Q: The target is a bacterial sulfurtransferase of the TusA family.

Target sequence: MSELPDAHVEWDAGRLGCGEVLVMLRSRMRRLAGGQVLKVTVRDLGAPEEMPAWCRMTRRRLLRADHPDYWIEQRQEP

Starting antibody Fv, numbered sequentially along each chain: VH: QVQLQESGAELVRPGASVKLSCKASGYTSTSYDSNWVKQRPGQGLEWIGNIDSDDGKTNYNQKFKDKATLTVDKSSNTAYIQLSSPTSEDSAVYYCTRLDGDPVYWGQGTTLTVSA VL: DIQLTQSPALMSASPGEKVTMTCSASSSVSFVYWYQQKPRSSPKPWIYLVDGLASGVPARFSGSGSGTSYSLTISSMEAEDAATYYCQQLSLTSSTFGGGTKLELK

Predicted structure:
């Protein structure tokens, strides 16, 4: 296994479904400064498809996807 | 303040190709999905397609794949839609939109009128 | 293609009434946006990612839903809320708009 990315904030979403996580993810990411990294744990089996899609659509960089863990970098403000 | 500035209203004859533009100002990002949306008078919104500013890949609504061609000029931060062989059915307001973060930005719309 | 059906197509409400309109998808979707449009104006982003209020949108608006069923709710109607509301689904390769719900002040 390669070295895991450093995370500034960690969030274990517990048993929440991926849809619920995506709704909450927007507000949690907004608390981060540009370049800061959130590690979120999403156990729902939909996460491998939905988490990368959310990152691409919101222009957040997905540094690592290793289900159930995802490392997401907050975008720099324009 | 991010703004999408669309080109001015156009009046064209049937069959005369037309190209509409959408220039972004107010931010430095050149990595985005640019979308185009059509709205005929008194009718709803139709998605035409999108284009990725980084690699130029396009996706089109099947209805428009033989009508519209989307391009971007990343150096000028401008997106374009070209409409081939316009007919009266193409008379509408055309909006550009940009998804490059949480908010979706919309231009003011360009009215295209295709004369009889 | 995914079809979005908005219901009702036309509705009216008096000031203070609770308003709920729906957006139903022909198959499961994840990324749903809502727009408000008034006559002679461009659509305005209103709700993004199902339940996120766009900047400047009053707190009386809310969004909810998952899978094939999504809703926009106004907890207490105000005159300025009269408009047409559109839902939109987004994916990486395609998008669809609903046909709109026109909300009139009664």

A: All structures and effects on binding discussed here are computed rather than measured.

Q: What does the first step, heavy-chain D102Y, do?

A: D102 lies in CDR-H3, and its contacts are unknown because the starting design cannot be placed reliably on the target. The mutation ranks worse. Its placement is also uncertain, so contacts offer no explanation. The starting design remains the baseline, the best design so far, on which each mutation is made.

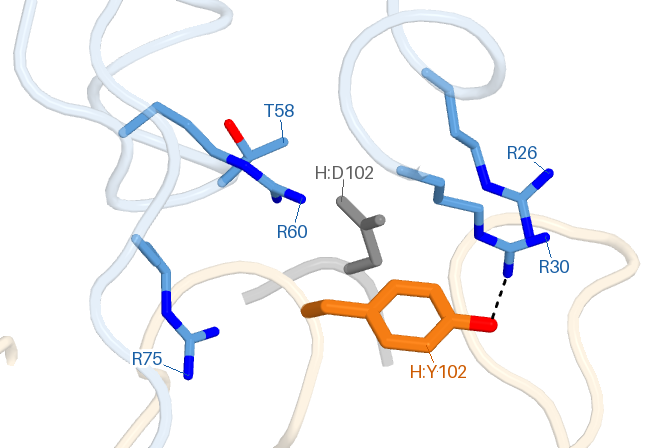
Heavy-chain D102Y, with the old side chain in gray, the new one in orange, and target R26, R30, T58, R60 and R75 in blue. Only one of the repeated predictions is pictured each time, with dashes for its possible hydrogen bonds; the discussion ignores those that don't recur across predictions.

Q: What about light-chain S30T?

A: This CDR-L1 serine likewise has no known partners. The modelled interface improves, and S30T enters the baseline. The antibody now has a credible position, with T30 resting against target L22. Threonine's extra methyl group probably suits that nonpolar side chain.

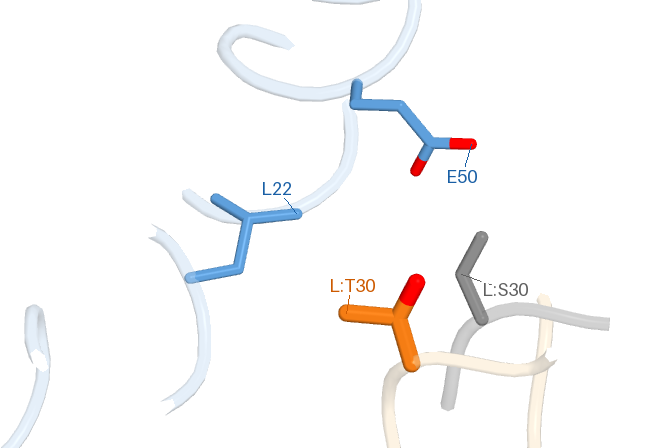
Light-chain S30T with target L22 and E50.

Q: How does heavy-chain G101N fare?

A: G101, in CDR-H3, only grazes target M57, T58, R59 and R75. Predicted affinity falls sharply, so glycine stays. The variant has no dependable binding position. Asparagine may lose glycine's flexibility without offering useful contacts in return, though that is a guess.

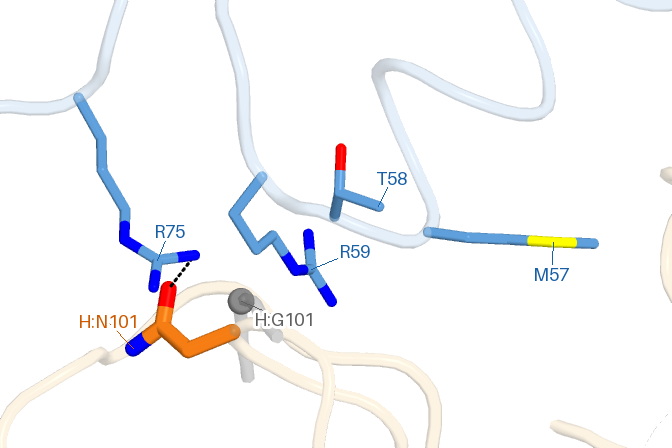
Heavy-chain G101N with target M57, T58, R59 and R75.

Q: And light-chain Y48F?

A: This framework tyrosine makes only slight contact with target R26. The ranking is essentially unchanged, and the mutation is not kept. F48 is just as peripheral, while heavy-chain D102 gains packing against R26. The hydroxyl seems to matter little.

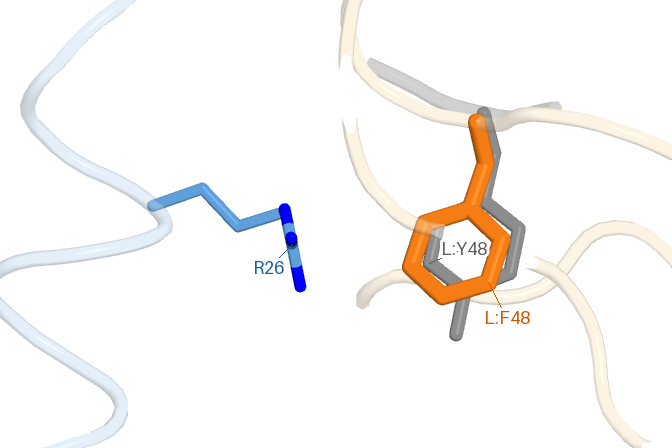
Light-chain Y48F with target R26.

Q: What happens with light-chain L92F?

A: L92, in CDR-L3, sits against A53, R56 and M57 on a target helix. Predicted binding is weaker, and leucine is retained. The variant cannot be placed with confidence. Perhaps the larger, rigid ring fits poorly on a surface that accommodates leucine.

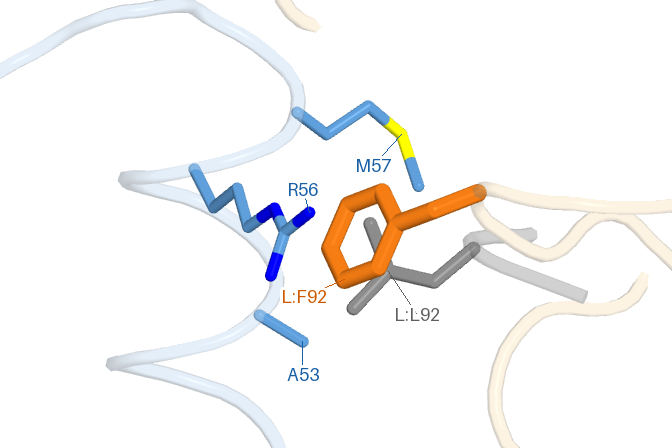
Light-chain L92F with target A53, R56 and M57.

Q: What does heavy-chain P103Y do?

A: This CDR-H3 proline has no consistent contact with the target. Predicted affinity rises, and the variant becomes the baseline. Y103 hydrogen-bonds to target R30, which suggests that its length and polar tip reach a partner unavailable to proline.

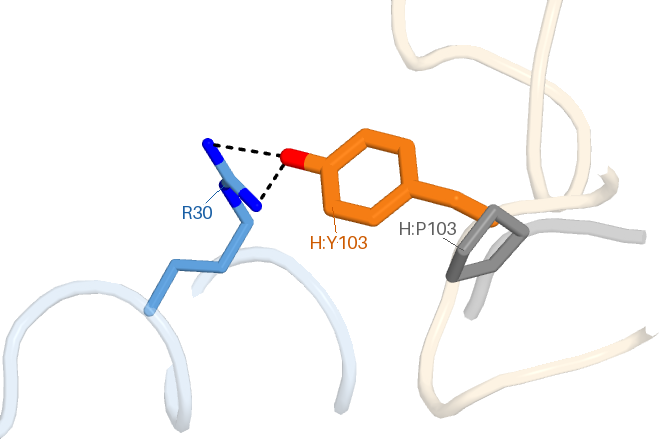
Heavy-chain P103Y with target R30.

Q: The next step is light-chain L49E. How does it compare?

A: L49, in CDR-L2, lies against target R26. The modelled interface deteriorates badly, so the baseline stands. E49 keeps that packing and adds a salt bridge to R26, while light-chain F31 and L90 gain packing on target L22 and M57, respectively. However, light-chain T30 leaves L22, and heavy-chain S31 loses a hydrogen bond to target R59. A charge here may shift the wider interface at a cost the salt bridge cannot repay.

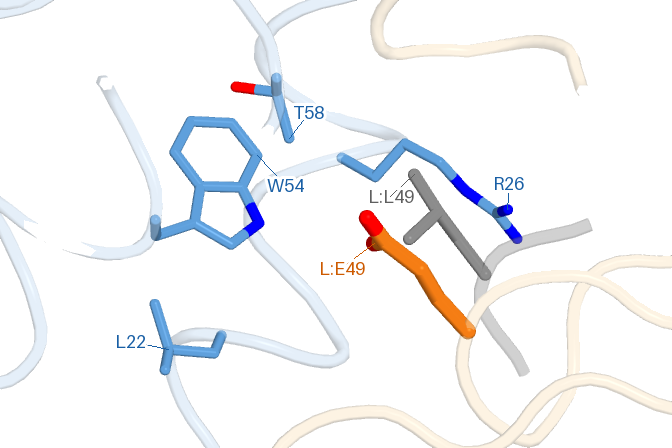
Light-chain L49E with target L22, R26, W54 and T58.

Q: What about heavy-chain Y103D?

A: Y103 supplies the hydrogen bond to target R30. Aspartate ranks worse and is dropped. It loses that bond and merely brushes target P78. Heavy-chain D102 gains a salt bridge to target R26 as light-chain D51 loses its own. Aspartate is probably too short to do tyrosine's job, despite a charge that complements arginine.

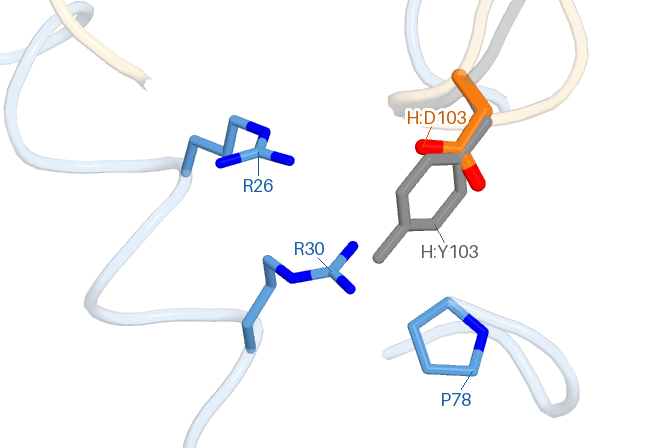
Heavy-chain Y103D with target R26, R30 and P78.

Q: How does light-chain L49V turn out?

A: The baseline leucine packs against target R26. With valine, predicted affinity falls, so L49 stays. Valine still meets R26, and the contacts show no clear cause. Its shorter side chain may fill the space less well.

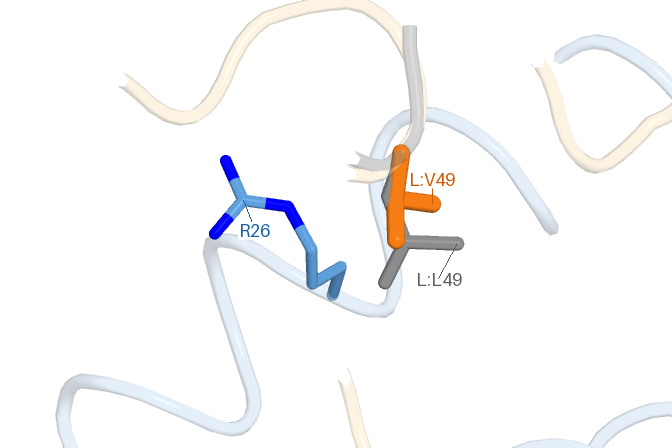
Light-chain L49V with target R26.

Q: And heavy-chain G101Y?

A: The glycine still has only glancing contact with target M57, T58, R59 and R75. Predicted binding is stronger, and G101Y joins the baseline. Y101 forms a backbone-to-backbone hydrogen bond with target T58, packs against R60, Q74, R75, E77 and P78, and hydrogen-bonds to Q74. Heavy-chain Y103 also gains a hydrogen bond to target E77 and packing on P78. The broad ring appears to fill space that glycine and asparagine cannot, perhaps steadying the whole loop.

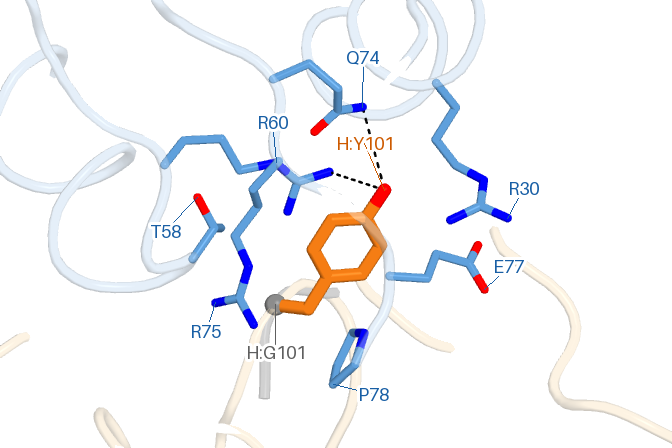
Heavy-chain G101Y with target T58, R60, Q74, R75, E77 and P78.

Q: What comes of light-chain G52E?

A: G52, in CDR-L2, scarcely reaches target R26. The mutation ranks worse and is set aside. E52 packs against R26 and forms salt bridges with target R26 and R30, but heavy-chain Y103 loses its packing on target P78. The new charge pairs may not offset that loss and the cost of stripping water from charged groups.

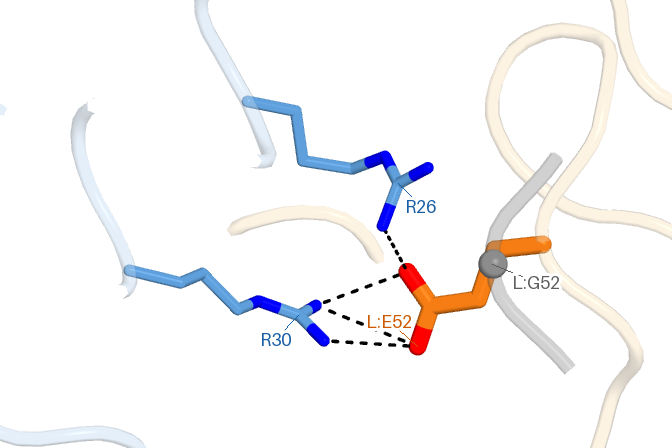
Light-chain G52E with target R26 and R30.

Q: What happens with heavy-chain Y32P?

A: Y32, in CDR-H1, hydrogen-bonds through its backbone to target R59. Predicted binding is much weaker, so tyrosine remains. Proline hardly contacts R59, heavy-chain D33 loses its salt bridges to target R56 and R59, and heavy-chain Y101 loses its backbone bond to target T58. Light-chain Y48 and L90 do gain packing on target R26 and M57, respectively. Proline restricts the backbone and lacks an amide hydrogen, so it plausibly distorts this loop.

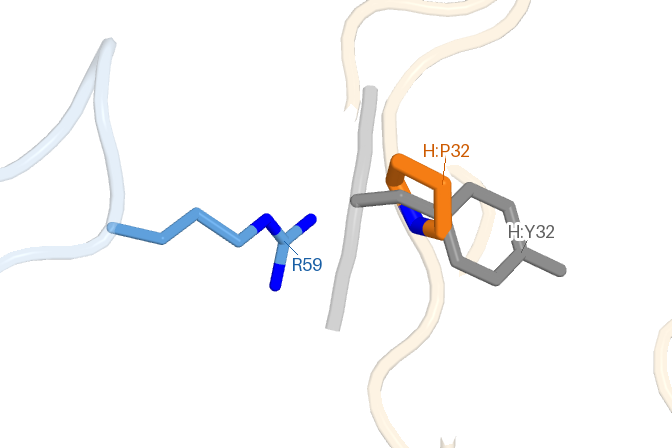
Heavy-chain Y32P with target R59.

Q: How does heavy-chain Y101D compare?

A: Y101 bonds to target T58 and Q74 and lies against R60, Q74, R75, E77 and P78. Predicted affinity falls steeply, and the baseline is unchanged. D101 forms a salt bridge with R60 and packs on R75, but heavy-chain D102 loses its bridge to R60, and heavy-chain Y103 loses its hold on E77 and P78. Elsewhere, heavy-chain D54 gains a salt bridge to target R59, and light-chain Y48 a backbone hydrogen bond to target R26. These gains apparently cannot replace the ring's broad packing.

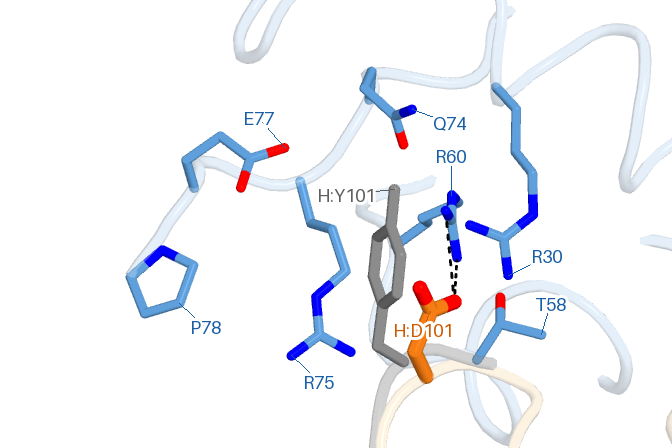
Heavy-chain Y101D with target T58, R60, Q74, R75, E77 and P78.

Q: What about light-chain S91I?

A: This CDR-L3 serine skims target M57. Predicted binding stays about level, and the baseline keeps serine. Isoleucine also makes little contact with M57, although heavy-chain D54 gains a salt bridge to target R59. The added bulk seems to find little to pack against.

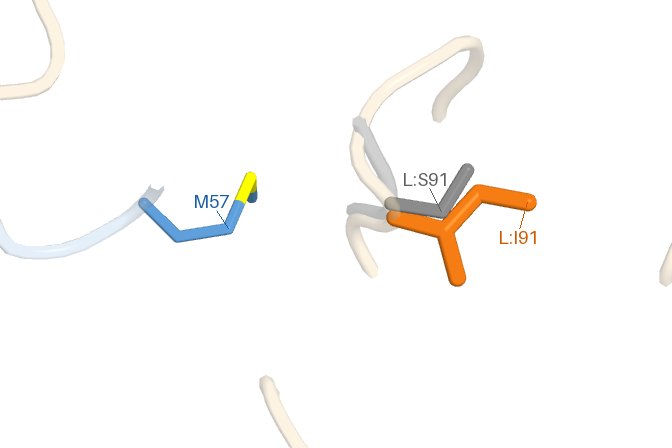
Light-chain S91I with target M57.

Q: The next step is light-chain F31Y. What does it do?

A: F31, in CDR-L1, nestles against target W54, M57 and T58. The modelled interface deteriorates, so phenylalanine stays. Y31 hydrogen-bonds to the backbone of W54 and still packs on W54 and M57, but no longer on T58. Heavy-chain D33 also loses its salt bridge to target R56. Making room for the hydroxyl may nudge the antibody out of its better fit.

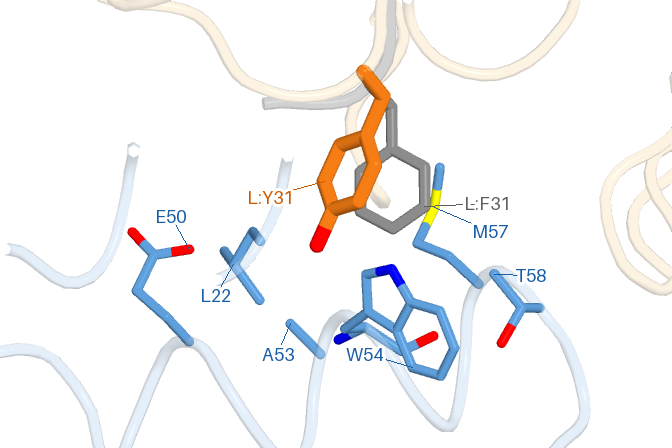
Light-chain F31Y with target L22, E50, A53, W54, M57 and T58.

Q: And light-chain D51N?

A: D51, in CDR-L2, forms a salt bridge with target R26. The variant ranks far worse and is discarded. N51 only grazes target V23 and R26. Heavy-chain Y101 loses its backbone bond to target T58, and heavy-chain Y103 its packing on target P78. Since asparagine is nearly the same size as aspartate, the missing charge is the likely cause.

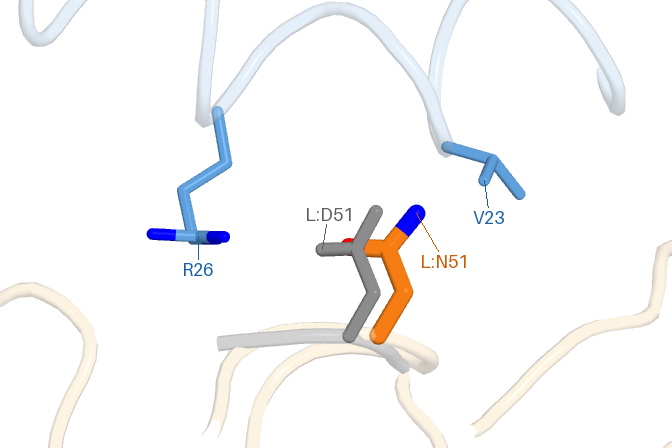
Light-chain D51N with target V23 and R26.

Q: How does light-chain L49R fare?

A: L49 still rests on target R26. With arginine, predicted binding is far weaker, so leucine is kept. No reliable complex emerges to show new contacts. Repulsion from R26 is plausible, but the glutamate and valine results suggest a broader preference for leucine's size and nonpolar character.

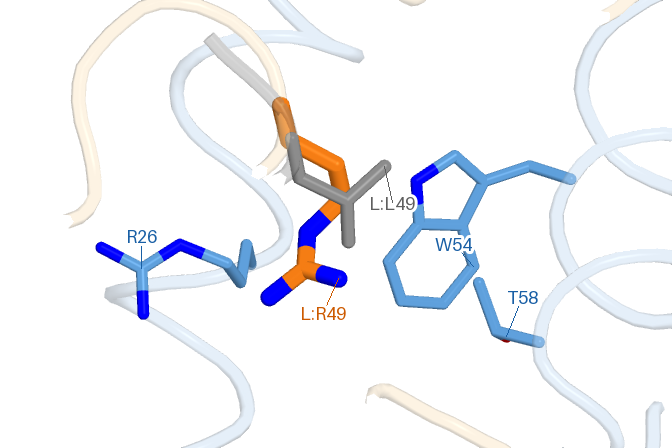
Light-chain L49R laid onto the baseline's pose, with target R26, W54 and T58.

Q: What does heavy-chain D102A do?

A: In the current baseline, D102 packs against target R26 and forms salt bridges with R30 and R60. Predicted affinity falls a long way, and aspartate stays. The variant's position on the target is uncertain. Neither alanine nor the earlier tyrosine carries a negative charge, which probably explains why both lose ground.

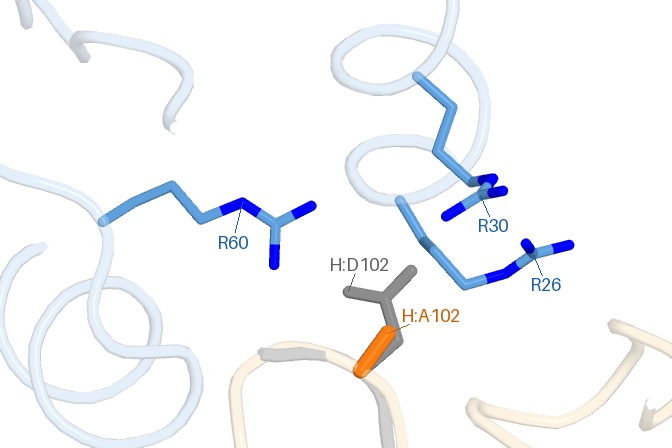
Heavy-chain D102A laid onto the baseline's pose, with target R26, R30 and R60.

Q: Which design is best overall?

A: The one carrying light-chain S30T with heavy-chain P103Y and G101Y. It ranks far better than the start, although its predicted interface is only moderately confident and whether it really binds is unknown.

Its sequence: VH: QVQLQESGAELVRPGASVKLSCKASGYTSTSYDSNWVKQRPGQGLEWIGNIDSDDGKTNYNQKFKDKATLTVDKSSNTAYIQLSSPTSEDSAVYYCTRLDYDYVYWGQGTTLTVSA VL: DIQLTQSPALMSASPGEKVTMTCSASSSVTFVYWYQQKPRSSPKPWIYLVDGLASGVPARFSGSGSGTSYSLTISSMEAEDAATYYCQQLSLTSSTFGGGTKLELK

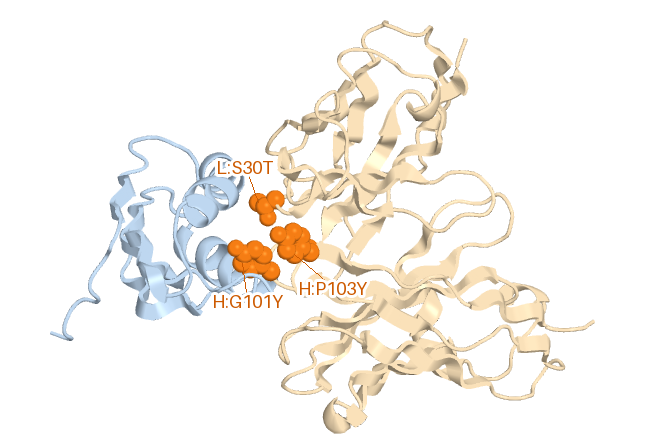
The whole final complex, with the target in pale blue, the antibody in pale orange and the side chains that differ from the start as orange spheres.

Q: What does this target want from a binder?

A: The predictions favor well-placed acidic side chains facing its arginine-rich surface. Light-chain D51 pairs with target R26, and heavy-chain D102 with target R30 and R60, and removing either charge is very costly. Heavy-chain D33 and D52 also pair with target R56 and R59, and heavy-chain D100 with target R75, though no mutation tests these directly.

In CDR-H3, the predictions favor tyrosines: heavy-chain Y101 to cover the target surface around R60, Q74 and R75, and heavy-chain Y103 to reach target R30, E77 and P78. Against the helices, they favor closely fitted nonpolar groups, with light-chain T30 on target L22, light-chain F31 on target W54, M57 and T58, light-chain L49 on target R26, and light-chain L92 on target A53, R56 and M57.

They argue against proline at heavy-chain 32, small polar replacements for the CDR-H3 tyrosines, extra bulk at light-chain 31 or 92, and a shorter or charged residue at light-chain 49. Nor do they reward adding an acid beside every arginine: light-chain L49E, light-chain G52E and heavy-chain Y101D all create salt bridges, yet each loses contacts elsewhere and ranks worse.